Q: The target is a DUF402 domain-containing protein from Actinomycetota: MFPLGEDDHGLWLGAPDGTAVTRGTETPIRSPAFALLIPRSGWWTSVWNEATSDGTGFSFEVYADVCTPPERKGDVVDAIDLDLDVARHRDGSTILLDEDEFEDHRRAYAYPPRVVDQARAAAAELFGRVEDRLEPFGSTGERWLTRAVALG

The starting nanobody, numbered sequentially, is: QVQLVESGGGSVQPGGSLRLSCVVSGYTSRIVATGWFRQVPGKGLEWVSGIDVHTGTTYYADSVKGRFTISQDNAKNTVYLQMNSLKPEDTAMYYCAAGRARRGGLVEYDYWGKGTQVTVSS

The predicted pose of the binder on its target:
């Protein structure tokens, strides 16, 4: 992942098409080009994905993860995933994912009420902004994605 | 737990048709796509077609566009692959797969059926 730059929304990172992405100890997966926003504030991060031309899989055009506020520590960004995700399909429709899993984990792990309230508030705000294409979910993220595509 | 069972494979002559079925059970909210892959002995897996389970949007590999049609019947939890104008190069083991949404919006096909053989020969 390469730093692309920074704007009023936050820090933009990205990678060109064909970047290997690892989930835990599993076999790396090839990813289309993407841009990632680490916002200046808020309980989320978001990814913009290039449409694959020869892809082996489906991907969302926008995928926002609800997490604790990202903390930058040099080259590392720390955040705790809170299960809720807001995604926009290639046809433009927006969905909320894992609401049922969030409720199960909230009870099983005894999330502090403050964390629960913040996670739910972030998901609701993200859903509205992503659906309504309020910036950066309108044109800003797409412009940064274009820069990530140009890296390849 | 997610389980996938394919059926409908068989032998046909070139130009023939087959319809594959995949019954999916144990859906979770994380399942966002289903699709078909195929494998010719001695080659890697090839993605053939996929469908977004929420929107119904369909996707096809270039090698099958215009000849294959993927569809779903949510009342029956079944995904179909209608294969027309079959060619000898379509001969393969066909696998139904289900994909989960991952961080960053990628889809990983984590669940696989055992496959159904399609053979196209004179």
């Amino acid at each position: 992942m390469f730093p692309l730059g920074e704007d009023d929304h936050g820090l933009w990172l990205g990678a060109p098409d064909g970047t290997a992405v690892t989930r835990g100890t599993e076999t790396p997966i090839r990813s289309p080009a993407f841009a990632l926003l680490i916002p200046r504030s808020g309980w989320w991060t978001s990814v913009w994905n290039e449409a694959t031309s020869d892809g082996t899989g489906f991907s969302f055009e926008v995928y926002a993860d609800v997490c604790t506020p990202p903390e930058r520590k040099g080259d590392v960004v720390d955040a705790i995933d809170l299960d809720l995700d807001v995604a926009r399909h290639r046809d433009g429709s927006t969905i909320l994912l894992d609401e049922d899993e969030f409720e199960d984990h909230r009870r099983a792990y005894a999330y502090p009420p403050r964390v629960v309230d913040q996670a739910r508030a972030a998901a609701a705000e993200l859903f509205g902004r992503v659906e309504d294409r309020l910036e950066p979910f309108g044109s800003t993220g797409e412009r940064w994605l274009t820069r990530a595509v140009a890296l390849g | 737990q997610v389980q996938l069972v394919e059926s409908g494979g068989g032998s046909v002559q070139p130009g023939g048709s087959l319809r594959l079925s995949c019954v999916v059970s144990g859906y979770t909210s994380r399942i966002v796509a289903t699709g078909w892959f195929r494998q010719v002995p001695g080659k890697g897996l090839e993605w053939v077609s996929g469908i977004d389970v929420h929107t119904g949007t369909t996707y096809y590999a270039d090698s099958v566009k215009g000849r294959f049609t993927i569809s779903q019947d949510n009342a029956k939890n079944t995904v179909y692959l209608q294969m027309n104008s079959l060619k000898p190069e379509d001969t393969a083991m066909y696998y139904c797969a289900a994909g989960r949404a991952r961080r960053g919006g990628l889809v990983e096909y984590d669940y696989w059926g055992k496959g159904t053989q399609v053979t196209v020969s004179s």

A: Every structure and binding verdict here is computed, not measured.

Q: The first round combines A33L in CDR1 with R102G and Y109D in CDR3. A33 packs against target F58, Y109 grazes it, and R102 lies against target R23. Do these mutations undermine the starting design?

A: Yes, predicted binding falls, and no reliable pose emerges. Glycine may loosen the loop, and aspartate may suit an aromatic neighbour poorly. The start remains the parent.

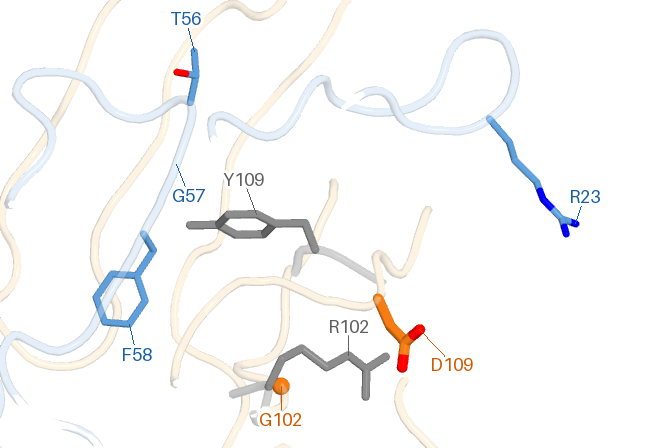
R102G and Y109D near target R23 and F58, with old side chains gray, new ones orange and target residues blue. Here and below, any dashes link polar atoms that lie close in one sampled model; the description keeps to bonds found in a majority of the models.

Q: R30 forms a salt bridge with target D98, and Y109 skims target F58. Do R30T and Y109H raise binding?

A: No, they lower it in the prediction, leaving the pose uncertain. Losing the bridge could matter, but so could changing the tyrosine.

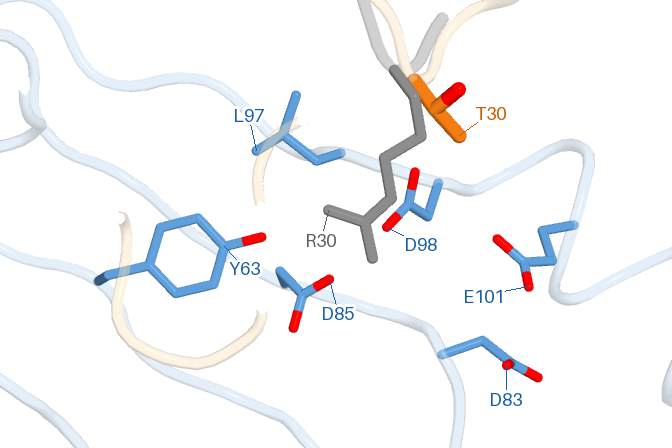
R30T near target D98 and E101.

Q: Next come Y27K in CDR1, and D52E and T55A in CDR2. Y27 has no steady contact, D52 touches target F58 and hydrogen-bonds to H89, and T55 meets target H89 and D91. Stronger binder, weaker binder or no change?

A: Stronger, as modelled, and this becomes the parent. K27 brushes target D104, E52 packs against target F58 and H89, and A55 keeps only H89. Binder V32 gains target L97, while R30 stops packing on D98. Longer reach at 52 or less bulk at 55 may improve the fit, but neither is isolated.

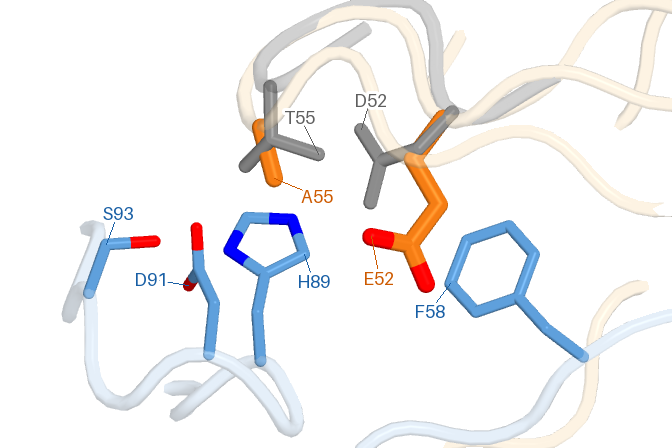
T55A and D52E near target F58, H89 and D91.

Q: A55 rests on target H89, R103 touches target D65 and pairs with D81, and L106 covers target S31 and P32. Do A55P, R103I and L106I help or harm?

A: They harm predicted binding badly, and the nanobody has no convincing placement. Proline may strain CDR2, and isoleucine cannot replace a salt bridge.

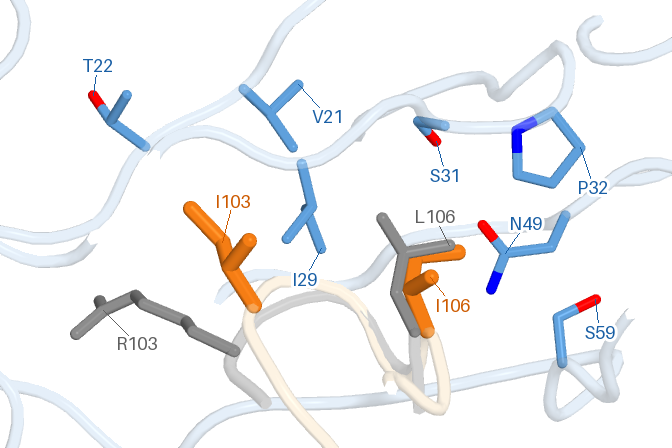
L106I and R103I near target I29, S31, P32 and N49.

Q: R30 now pairs with target E101, while R103 and L106 hold those same contacts. How does a variant with R30S, R103G and L106Y compare with the parent?

A: Its predicted affinity matches closely, so the parent stays. Both salt bridges go, and G103 only grazes the target, but Y106 spreads across target I29, P32, T52, G57 and F58. That broader packing may offset the lost charge pairs.

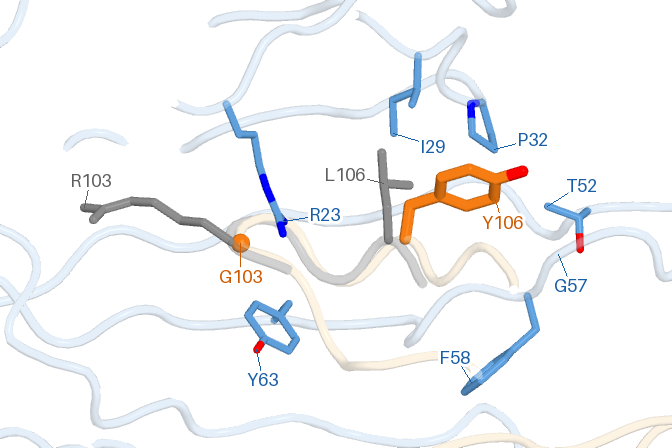
L106Y and R103G near target I29, P32, F58 and Y63.

Q: In CDR3, G104's backbone hydrogen-bonds to target N49, and G105's to the backbone of target F60. Do G104R and G105S undermine what the parent does well?

A: Yes, severely, in a prediction that yields no trustworthy pose. Glycines may let this loop bend and approach closely enough for backbone bonding.

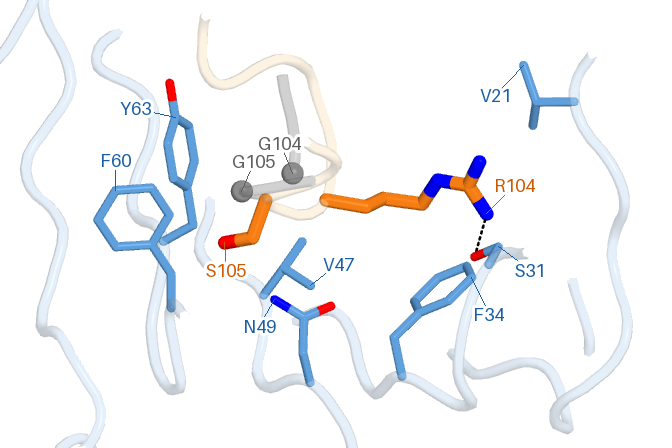
G104R and G105S near target N49 and F60.

Q: S29 hydrogen-bonds to target D100, CDR2's Y59 lies against target F58, and A101 contacts target F60 and Y63. Do S29Q, Y59F and A101S raise binding?

A: No, expected binding drops sharply, and the pose is unresolved. Glutamine may be too long for serine's bond, or a hydroxyl at 101 may be unwelcome between aromatics.

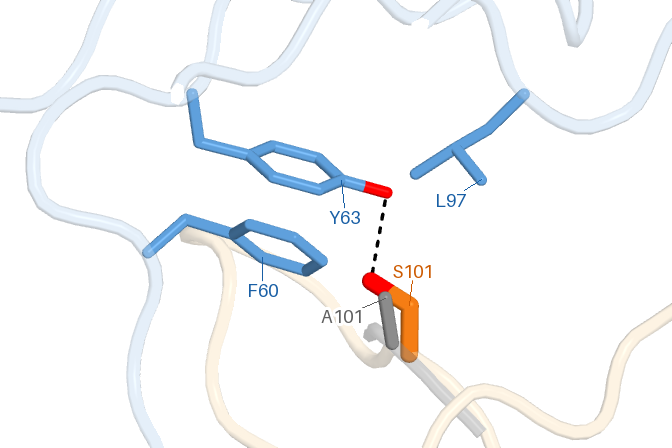
A101S near target F60 and Y63.

Q: A101V, R103K and G105V alter the residues meeting target F60 and Y63, D65 and D81, and F60's backbone, respectively. Stronger, weaker or unchanged?

A: Much weaker, as computed, with no dependable pose. Lysine preserves the charge, so crowding by the branched valines is a plausible cause.

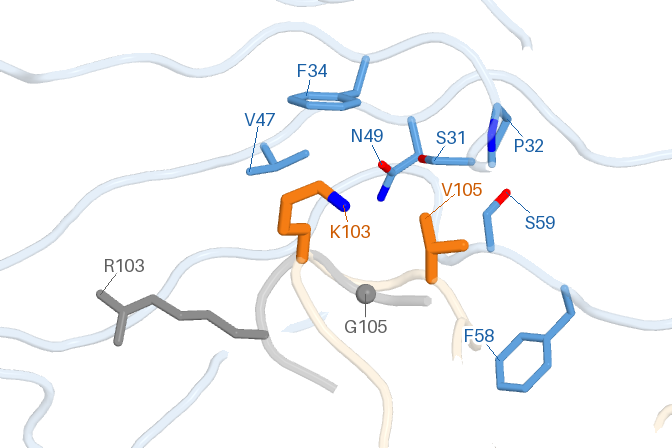
R103K and G105V near target F34, V47 and N49.

Q: S29 bonds to target D100, R102 now pairs with target E26, and G105 bonds to target F60. Do S29R, R102Y and G105R help or harm?

A: They greatly harm predicted binding. The pose shifts and all three interactions disappear. R29 grazes target L97 and D98, Y102 has no steady partner, and R105 reaches target P32, F34 and N49. Binder A101 loses its aromatic neighbours, suggesting a displaced CDR3.

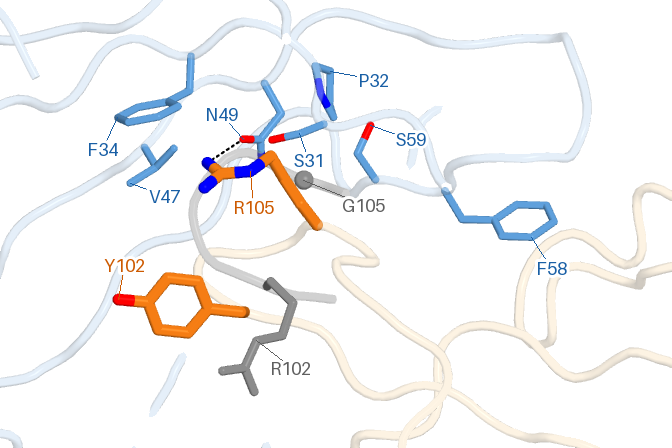
G105R and R102Y near target P32, F34 and N49, with the old binder laid onto the new pose.

Q: E52 contacts target F58 and H89, G105 holds target F60's backbone, and Y109 now skims target T56. How does a variant with E52N, G105M and Y109L compare?

A: It falls far short of the parent's predicted affinity and finds no clear placement. Bulk at 105 is again a suspect, though the other mutations may contribute.

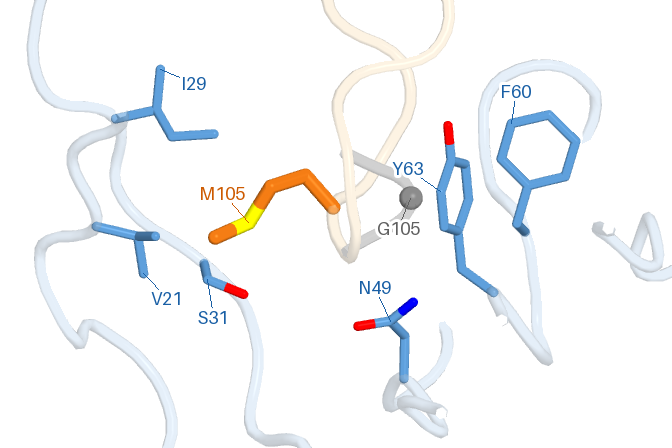
G105M near target N49, F60 and Y63.

Q: A33 packs against target F58. Does A33L alone undermine the parent?

A: No, it improves predicted binding and becomes the parent. Leucine keeps that contact, probably covering the ring more fully. Binder R30 moves from target E101 to Y63, D85 and D98, while V32 loses target L97 and Y59 loses F58. The first round's loss therefore more likely came from R102G or Y109D, although that parent differed.

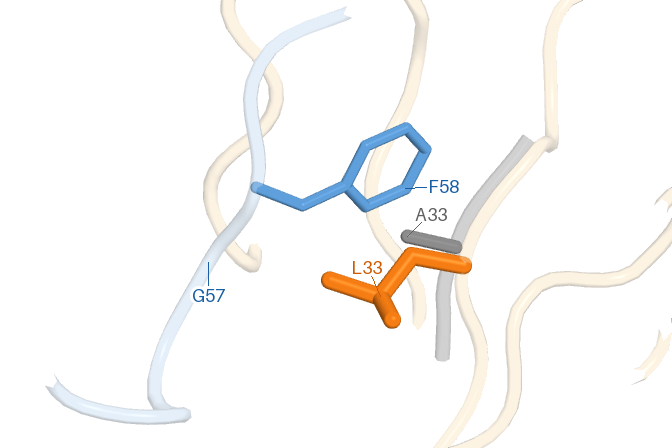
A33L near target G57 and F58.

Q: G105 bonds backbone to backbone with target F60. Does G105K alone raise binding?

A: No, modelled binding falls steeply. The bond disappears, and lysine only brushes target N49. Binder R102 and R103 lose their salt bridges to target E26 and D81. With every replacement tried here accompanying a large predicted loss, the loop probably needs glycine's size or flexibility.

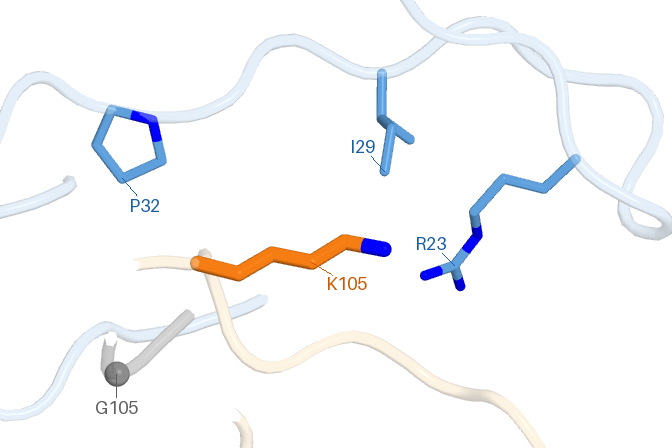
G105K near target R23, I29 and P32, with the old binder laid onto the new pose.

Q: R30 engages target Y63, D85 and D98, while CDR3's E108 lightly touches target I29 and T56. With R30H and E108P, is the binder stronger, weaker or unchanged?

A: Stronger in the prediction, giving a new parent. H30 hydrogen-bonds to target D100 and packs against E101, and P108 settles on target I29. Binder L33 and Y109 gain target G57, and R102 bonds to target T27's backbone, though K27 loses a salt bridge to target D104. Proline may steady CDR3, but the mutations share the credit.

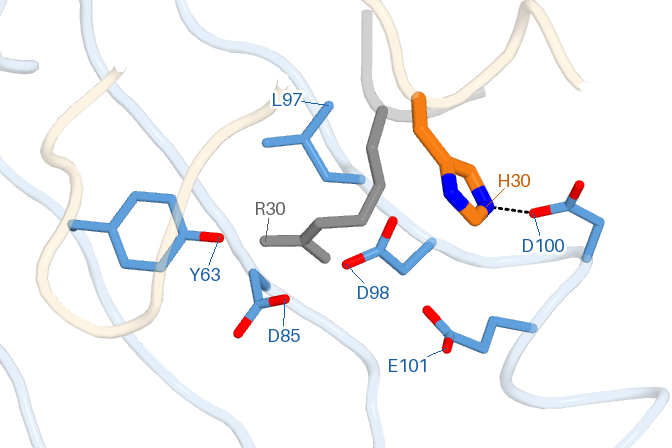
R30H near target D98, D100 and E101.

Q: A55 sits against target H89. Does A55L help or harm?

A: It harms predicted binding substantially. Leucine still touches target H89, while binder V32 loses target F60 and R103 gains packing on D65. Extra bulk may nudge the binder, but these contacts hardly explain so large a loss.

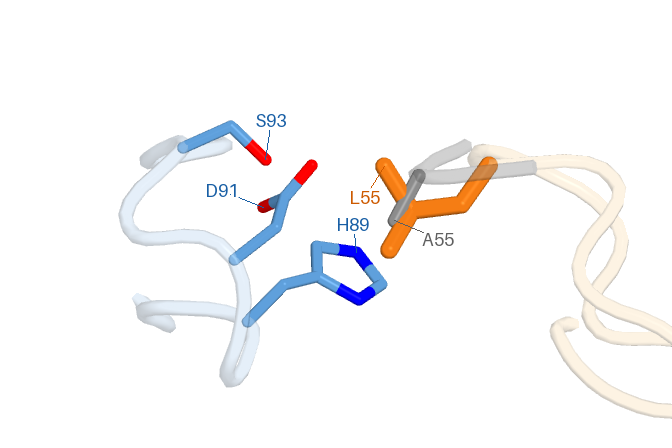
A55L near target H89, D91 and S93.

Q: L33 covers target G57 and F58, and CDR3's R100 pairs with target E101 but sits near the like-charged R23. How does a variant with L33I and R100A compare?

A: Its predicted affinity falls short. I33 keeps only target F58, binder V32 loses that ring, and A100 has no steady contact. Any relief of repulsion seems outweighed by the lost packing or salt bridge.

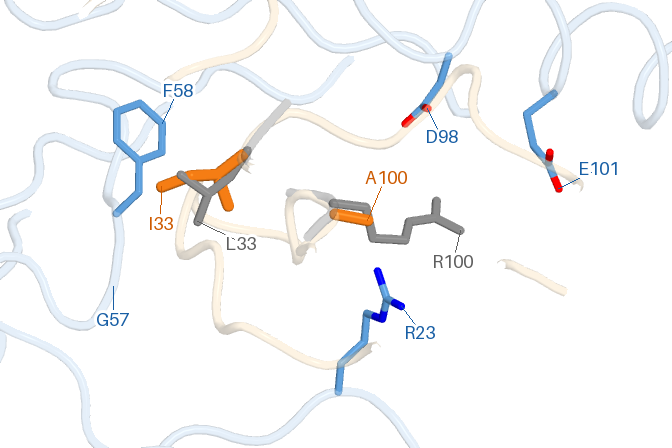
L33I and R100A near target R23, G57, F58 and E101.

Q: Which design is best overall?

A: The one carrying Y27K, R30H, A33L, D52E, T55A and E108P, with a confident pose and far better predicted binding than the start: QVQLVESGGGSVQPGGSLRLSCVVSGKTSHIVLTGWFRQVPGKGLEWVSGIEVHAGTTYYADSVKGRFTISQDNAKNTVYLQMNSLKPEDTAMYYCAAGRARRGGLVPYDYWGKGTQVTVSS

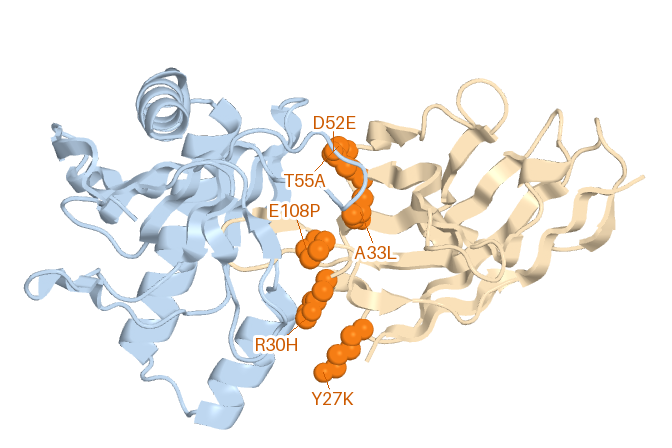
The final complex, target pale blue and binder pale orange, with side chains that differ from the start as orange spheres.

Q: What does this target want from a binder?

A: The predictions favor nonpolar packing around target F58, F60 and Y63, supplied by binder V32, L33, A101 and V107, with L106 and P108 against target I29. They favor glycine at binder 105, and probably 104, for backbone bonds to target F60 and N49, and a small residue at 55 beside target H89.

Binder S29 and H30 hydrogen-bond to target D100, while R100, R102 and R103 pair with target E101, E26, and D65 and D81. Those roles are less certain, since none is tested alone and R103 appears expendable alongside R30S and L106Y. The clearest things to avoid are a side chain at 105 and leucine's bulk at 55.